# Editing a minibinder against an archaeal PUA domain-containing protein

The target is a PUA domain-containing protein from Archaea, possibly just one domain of it.

Target sequence: MRFREPTSKEIEEIKKHISIPKNKIILIGERKRKEVFITTPQVYGLLNKLKKEVYSVGVLIGEFKRGRFLLGLGGMVFSKNKRVVVNDKAEQLVLYGRDVFPKSIIHKPELKFGEKCIIVNKKNEAIGIGKVNKDKIINLLDLGWYLRRGG

Our starting binder, 63 residues long: EKLKLGAMEINNKLIVKQKKGDKSQTLVFDLDDPDDVEIVDSKGDIEFEDVREVIEEVKEVFR

Computed backbone of the complex, before any changes:
């Protein structure tokens, strides 16, 4: 996969859907689809120095289709969705694809059945996206998934 | 059979995965101490030179 910096027009279109943190950059990966990734300048710099073929960089947040940015599930970590704070043990389990159970929740806002939420650690750092289902939060996507999908 | 690389930063750790055919290896670095590297989730043997190259470049970039 070849990665490139986005054009000003692409950045403008992405910003209609999410806020990009100041310490993050956007990369466009082009294979069959024009996929959009968010990472740090340091990770991008590392990959450029290694001069190896790159299959994944940071978090896939969406794609461009027919000139329009379509927000993907991973891009929801930069949305206004409500946040659920989990303990250290649950953070580890979430990054291995496991669901969040009530006793692992440090703070949970009022959420409706089926409502999507951002799963965060104690430092308020996003680790995944969940969906409320009765007495647990289903792991819809976790940041560990991006590396597992390649292997 | 080219070596492919994936990387991401999560919670002050750097995760780097190398893949070549059926072989793969995941390295986890503590960005507070990049000399503290852990090898996880290995399948087969990635060439020593490829592993060493990643470790050395991470130390350079995240010094």
């Amino acid at each position: 996969m070849r990665f490139r910096e986005p054009t000003s027009k692409e950045i403008e279109e992405i910003k209609k859907h999410i806020s990009i943190p100041k310490n993050k950059i956007i990369l466009i990966g082009e294979r069959k689809r024009k996929e959009v990734f968010i990472t740090t300048p340091q990770v991008y710099g590392l990959l450029n120095k290694l001069k190896k073929e790159v299959y994944s960089v940071g978090v896939l947040i969406g794609e461009f289709k027919r000139g329009r940015f379509l927000l993907g599930l991973g891009g929801m970590v930069f949305s206004k969705n409500k946040r659920v704070v989990v303990n250290d043990k649950a953070e580890q389990l979430v990054l291995y694809g496991r669901d969040v159970f009530p006793k692992s929740i440090i703070h949970k806002p009022e959420l409706k059945f089926g409502e999507k939420c951002i799963i965060v650690n104690k430092k308020n750092e996003a680790i995944g996206i969940g969906k409320v289902n009765k007495d647990k939060i289903i792991n819809l996507l976790d940041l560990g998934w991006y590396l597992r999908r390649g292997g | 059979e080219k070596l492919k690389l994936g990387a991401m930063e999560i919670n002050n750790k750097l995760i780097v995965k190398q893949k070549k055919g059926d072989k793969s290896q995941t390295l986890v670095f503590d960005l507070d101490d990049p000399d503290d590297v852990e090898i996880v989730d290995s399948k087969g043997d990635i060439e020593f030179e490829d592993v060493r190259e990643v470790i050395e470049e991470v130390k350079e970039v995240f010094r």

The site combines a target helix carrying Gln42, Leu46, Leu47, Lys49 and Leu50, the stretch from Lys52 to Gly58, and a region near the C-terminus that includes Leu143, Tyr146 and Leu147. The binder's first strand forms backbone hydrogen bonds with that middle stretch, while its helix rests on the target's helix.

However plausible they sound, all structures and binding effects here are predictions, not measurements. Each candidate edits binder residues in the current lead, initially the starting design.

## Lys2→Ala + Leu5→Tyr + Glu53→Arg

Lys2 grazes target Glu53, Leu5 packs against target Leu47, Leu50 and Lys52, and the binder's own Glu53 touches that Leu50 and forms a salt bridge with that Lys52. Can you tell me whether this candidate loses or gains affinity?

It is predicted to lose a great deal, and no reliable pose emerges. Tyrosine may crowd the leucines, and arginine may repel target Lys52.

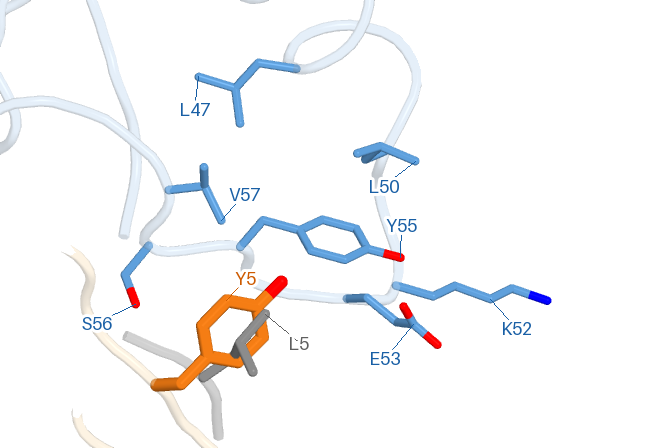
Leu5→Tyr near target Leu47, Leu50 and Lys52, with the old side chain gray, the new one orange and target residues blue. In every panel, a dashed line is a polar contact in that particular model; the text counts only contacts that most of the models share.

## Gln18→Leu + Val54→Ile + Glu57→Ile

Gln18 hydrogen-bonds to target Lys52, Val54 touches target Leu50, and Glu57 lies against target Leu46, Lys49 and Leu50. Does binding survive intact?

No, predicted binding weakens sharply. Leu18 loses its partner, Ile54 moves to target Lys52, and Ile57 keeps only target Leu50. Binder Asp50 also loses its salt bridge, suggesting that the helix sits differently.

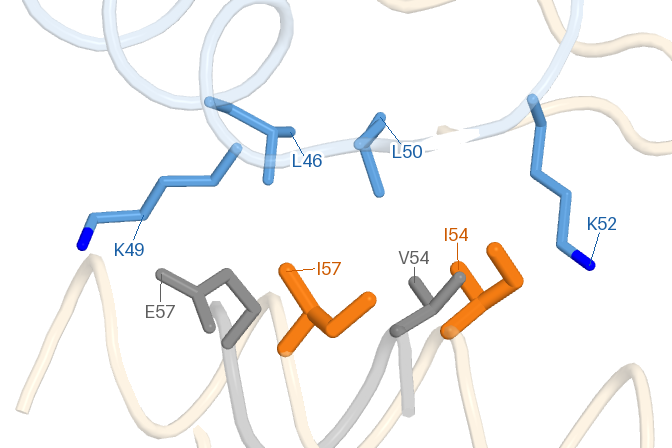
Glu57→Ile and Val54→Ile beside target Leu46, Lys49, Leu50 and Lys52.

## Leu3→Met + Glu9→Arg + Glu57→Asp

Leu3 rests on target Lys52, Glu9 hydrogen-bonds to target Thr40, and Glu57 lies on the target helix. Good idea or bad idea for binding?

Bad idea, by prediction: binding drops steeply, with no dependable pose. Arginine may disrupt the hydrogen bond, and aspartate offers little nonpolar surface to the target's leucines.

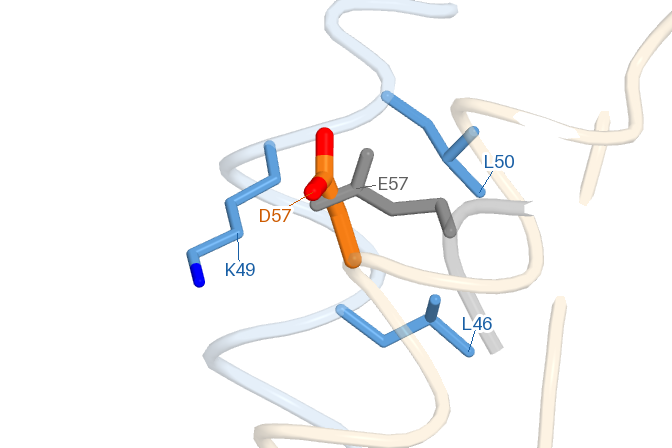
Glu57→Asp, overlaid on the earlier design's pose, beside target Leu46, Lys49 and Leu50.

## Met8→Leu + Lys19→Glu + Phe62→Leu

On the target, Met8 touches Gly58 and Tyr146, Lys19 touches Tyr55 and Gly150, and Phe62 touches Gln42. Would you say affinity is lost or gained?

Much is lost in the prediction. Leu8 shifts to target Leu143 and Leu147, Glu19 adds a hydrogen bond to the backbone of target Gly151, and Leu62 keeps its partner. Binder Leu5 and Glu57 both lose packing against the target helix, which may outweigh the additions.

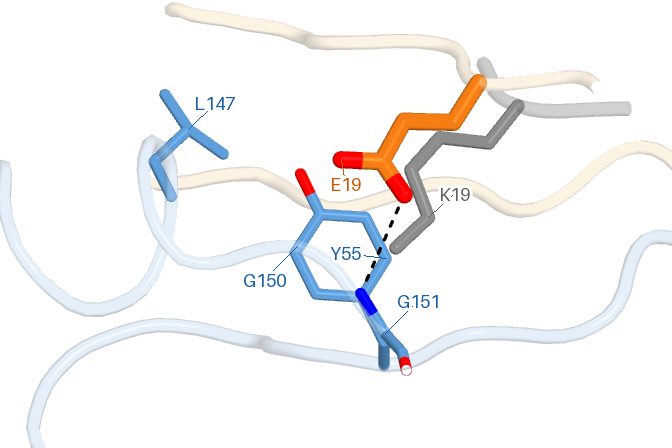
Lys19→Glu with target Tyr55, Leu147, Gly150 and Gly151.

## Met8→Tyr + Lys19→Arg + Phe62→Thr

The same binder positions change, starting from the same contacts. Does binding hold up?

No, computed binding falls a long way. Tyr8 keeps methionine's partners and adds target Ser56 and a hydrogen bond to the backbone of target Gly150. But Arg19 retains only target Tyr55, and Thr62, perhaps too short, leaves target Gln42. New contacts need not mean a better design.

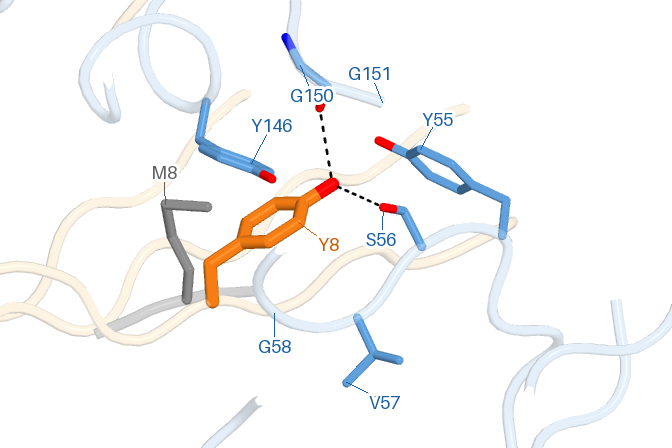
Met8→Tyr among target Ser56, Gly58, Tyr146 and Gly150.

## Leu14→Val + Lys17→Leu + Glu57→Asp

Leu14 brushes target Val43 and Leu46, Lys17 brushes target Tyr55 and Leu147, and Glu57 packs on the target helix. A good move or a bad one?

A bad one, with a large predicted drop. Val14 and Leu17 remain marginal, Asp57 keeps only target Leu50, and binder Gln18 and Asp50 lose their bonds to target Lys52. Again, aspartate seems a poor match for this largely nonpolar patch.

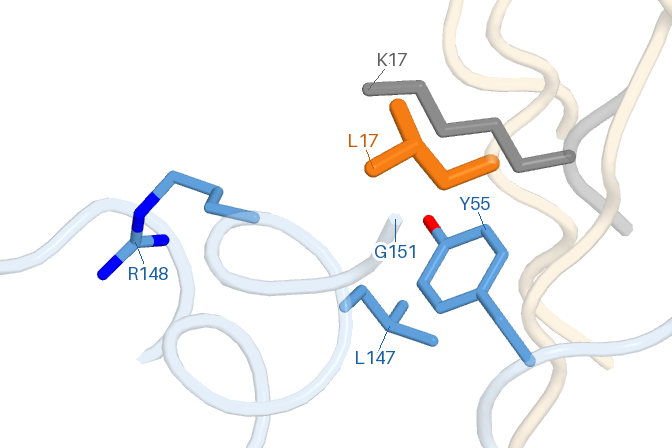
Lys17→Leu near target Tyr55 and Leu147.

## Leu3→Lys + Phe62→Ser

Leu3 leans on target Lys52, and Phe62 on target Gln42. Could you tell me which way affinity goes?

Far down, the prediction says, leaving no trustworthy pose. Lys3 puts like charges together, while serine gives up the ring's packing surface; either could be responsible.

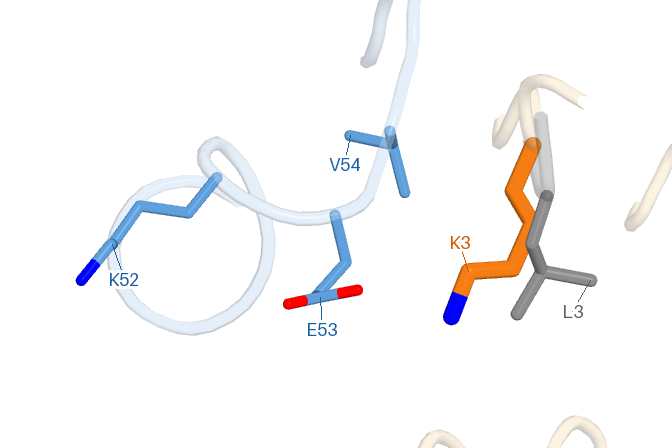
Leu3→Lys beside target Lys52, Glu53 and Val54.

## Leu3→Arg + Lys19→Gln

Leu3 packs against target Lys52, and Lys19 against target Tyr55 and Gly150. Does binding come through unharmed?

No, it is predicted to weaken greatly, and the pose is uncertain. Positive charge beside target Lys52 is again a suspect, though glutamine may also pack less well than lysine.

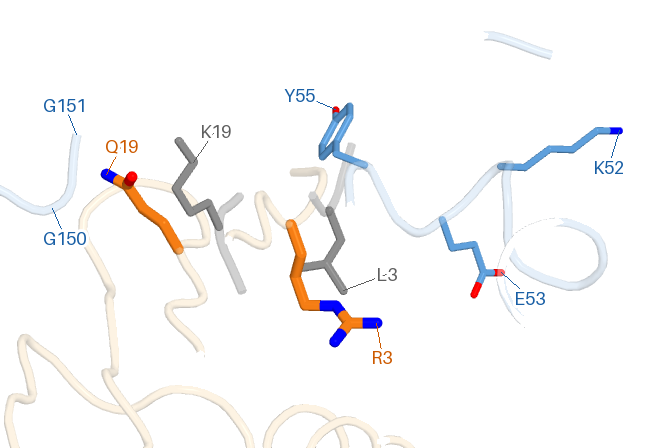
Lys19→Gln and Leu3→Arg with target Lys52, Glu53, Tyr55 and Gly150.

## Met8→Val + Glu57→Thr

Met8 contacts target Gly58 and Tyr146, and Glu57 contacts target Leu46, Lys49 and Leu50. So, good idea or bad?

Good idea: predicted affinity rises, and this becomes the current lead. Both new residues keep those partners, and binder Ile10 gains target Tyr146. Valine suits a strand and may leave room for Ile10, while threonine offers the leucines a methyl group without a charge. Their contributions cannot be separated.

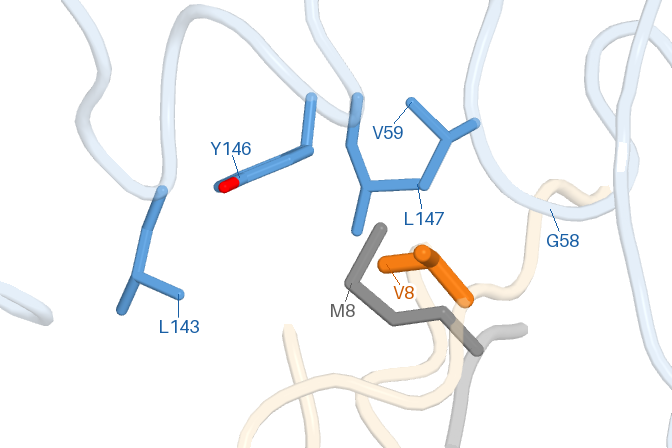
Met8→Val near target Gly58, Val59, Leu143 and Tyr146.

## Lys13→Asp + Lys17→Phe

Lys13 has no lasting target contact, and Lys17 only skims target Tyr55. What would you expect, a loss or a gain?

A large predicted loss, with no convincing pose. A rigid ring may fit poorly at position 17, but such sparse contacts do not explain the result.

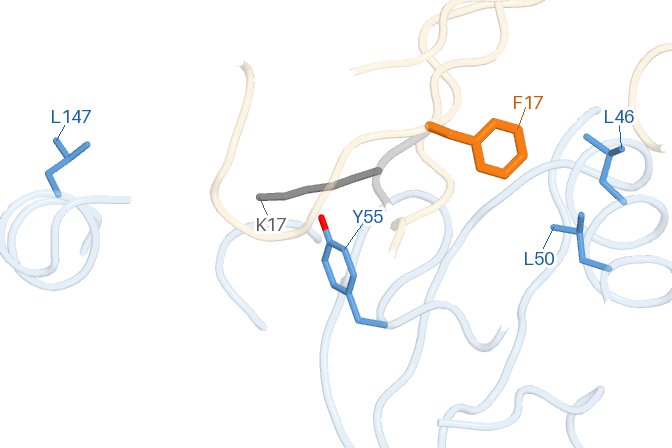
Lys17→Phe near target Leu46, Leu50, Tyr55 and Leu147.

## Glu38→Tyr + Asp50→Glu + Val54→Ile

Glu38 has no steady target partner, Asp50 forms a salt bridge with target Lys52, and Val54 touches target Leu50. Does binding survive these edits?

Yes, predicted binding is about the same, and the current lead stays. Tyr38 finds no partner, Glu50 only grazes target Lys52, and Ile54 keeps target Leu50. The salt bridge appears dispensable.

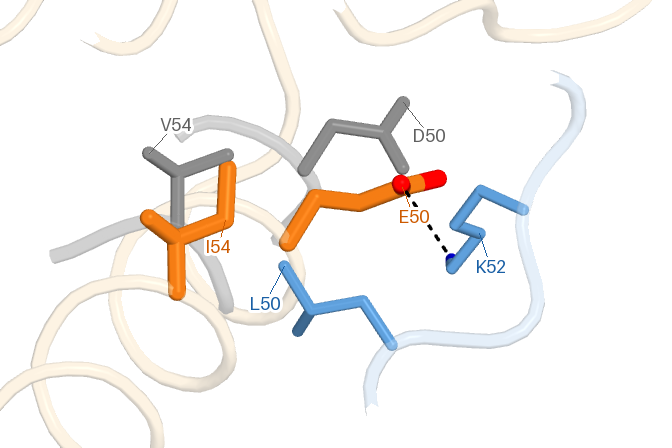
Val54→Ile and Asp50→Glu beside target Leu50 and Lys52.

## Lys2→Arg + Lys17→Glu

Lys2 just reaches target Glu53, and Lys17 just reaches target Tyr55. Helpful or harmful?

Harmful; predicted binding drops. Arg2 forms a salt bridge and Glu17 a hydrogen bond with those respective partners, but binder Ala7 loses target Leu47 and binder Ile15 loses target Leu147. Exposed polar bonds may not repay lost hydrophobic packing.

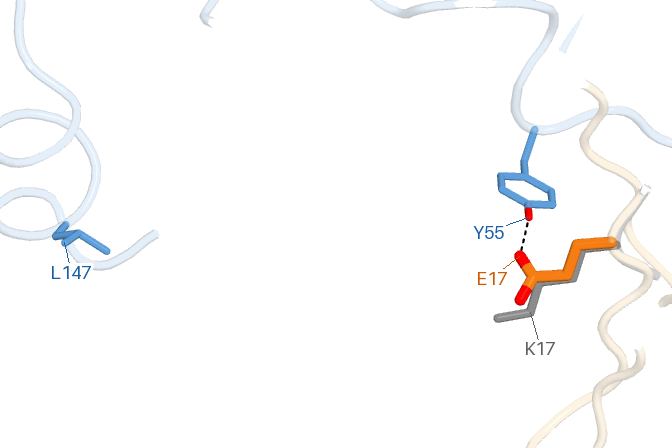
Lys17→Glu with target Tyr55 and Leu147.

## Leu3→Ile + Lys17→Met + Asp50→Tyr

Leu3 packs on target Lys52, Asp50 pairs with that lysine's charge, and Lys17 grazes target Tyr55. Can you tell me whether affinity falls or rises?

It is predicted to rise, making this the current lead. Ile3 and Tyr50 both pack against target Lys52, and Met17 reaches target Gly150. Lysine's hydrocarbon stem can serve as a packing surface, and flexible, uncharged methionine may settle where leucine and phenylalanine could not. No single edit can claim the gain.

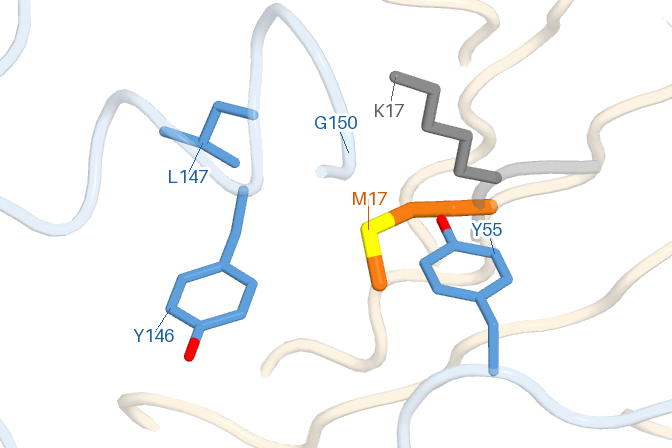
Lys17→Met near target Tyr55, Tyr146, Leu147 and Gly150.

## Leu14→Gln + Lys19→Arg + Glu53→Lys

Leu14 now packs on target Leu46, Lys19 on target Tyr55, and binder Glu53 touches target Leu50 and pairs with target Lys52. Does binding stay intact?

No, it weakens severely in the prediction, without a credible pose. Glutamine makes a hydrophobic contact polar, and binder position 53 again brings positive charge toward the target's lysine. Both are plausible causes.

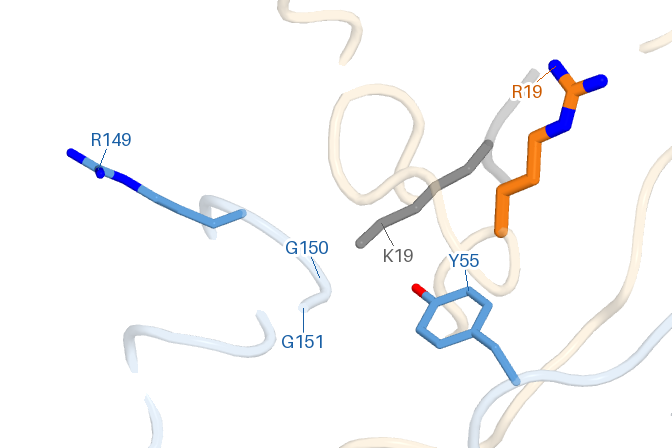
Lys19→Arg, overlaid on the earlier design's pose, near target Tyr55, Arg149 and Gly150.

## Val8→Arg + Asn11→Asp + Lys13→Leu

Val8 touches target Gly58 and Tyr146, Asn11 touches target Glu125 and hydrogen-bonds to the backbone of target Ala126, and Lys13 has no regular partner. Good or bad for binding?

Bad, with a steep predicted decline. Arg8 keeps only target Gly58, Asp11 and Leu13 have no stable contact, and binder Ile10 and Ile15 lose target Leu143, Tyr146 and Leu147 between them. Arginine may disturb that hydrophobic cluster, and target Glu125 may repel aspartate.

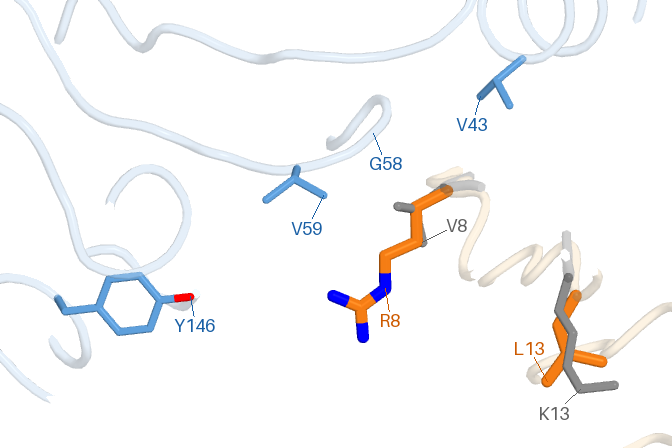
Val8→Arg and Lys13→Leu with target Val43, Gly58, Val59 and Tyr146.

## Val16→Ile + Asp41→Ser + Thr57→Ile

Val16 brushes target Leu46, Asp41 lies against target Arg148, and Thr57 sits on the target helix. Would you call this a loss or a gain?

A heavy predicted loss. Both isoleucines keep their predecessors' contacts and binder Gln18 regains its hydrogen bond to target Lys52, but Ser41 leaves target Arg148 and binder Leu14 leaves target Leu46. Added bulk or the lost acid may matter, though the contacts hardly explain so large a fall.

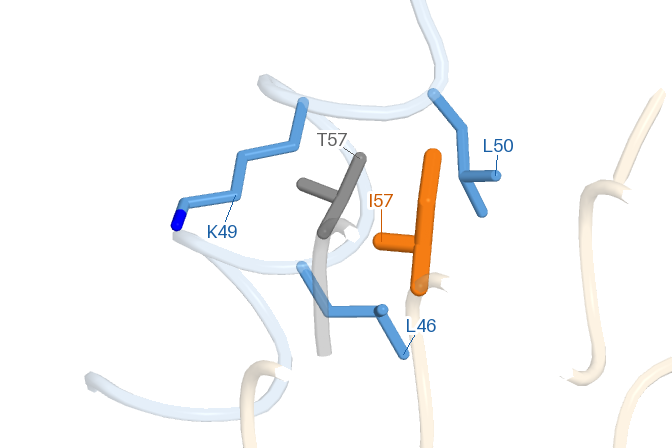
Thr57→Ile against target Leu46, Lys49 and Leu50.

## Val28→Leu + Ile39→Val + Phe62→Tyr

Val28 skims target Leu147, Ile39 has no steady target contact, and Phe62 packs on target Gln42 and Leu46. Does binding survive intact?

Yes, and it is predicted to improve, so these edits join the current lead. Leu28 and Val39 make no lasting target contact, Tyr62 keeps only target Gln42, and binder Glu9 now packs on target Thr40. Tyrosine may suit this polar edge, or the other edits may adjust the binder's fold; the contacts leave the cause open.

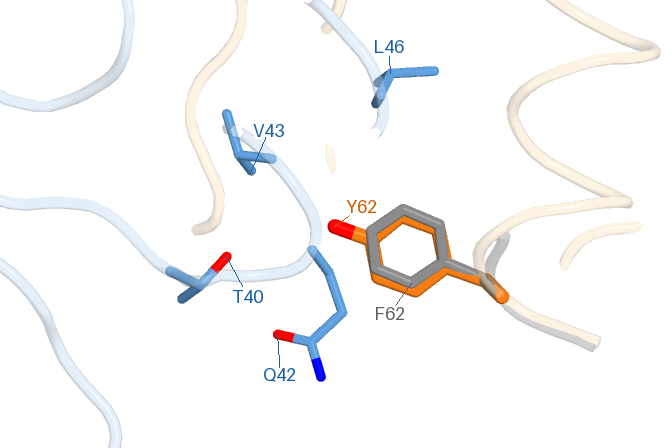
Phe62→Tyr near target Thr40, Gln42, Val43 and Leu46.

## What this target wants from a binder

The best design overall: EKIKLGAVEINNKLIVMQKKGDKSQTLLFDLDDPDDVEVVDSKGDIEFEYVREVIETVKEVYR

It carries Leu3→Ile + Met8→Val + Lys17→Met + Val28→Leu + Ile39→Val + Asp50→Tyr + Glu57→Thr + Phe62→Tyr. Its modelled interface is confident, and its predicted binding is far better than at the start.

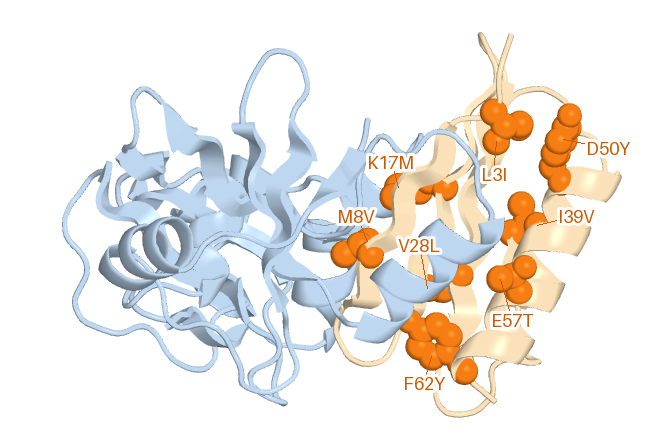
The final complex, with the target pale blue, the binder pale orange and side chains that differ from the start as orange spheres.

The predictions favor preserving the binder's first strand, where Leu5 and Ala7 pack on target Leu47 and hydrogen-bond to the target backbone. They favor compact valine at binder position 8, with Ile10 and Ile15 covering target Leu143, Tyr146 and Leu147, and neutral Asn11 beside target Glu125. Flexible Met17 and Lys19 suit target Gly150 and Tyr55, respectively.

Against the target helix, they favor nonpolar Leu14, Val54, Val58 and Val61, small uncharged Thr57, and an aromatic ring at binder position 62. Target Lys52 is best met by packing from Ile3 and Tyr50, with binder position 53 left acidic.

Since edits always came in groups, the warnings are inferences. The predictions argue against positive charge at binder positions 3 and 53, larger side chains at 8, aspartate or isoleucine at 57, small polar residues at 62, and new polar bonds bought at the expense of hydrophobic packing.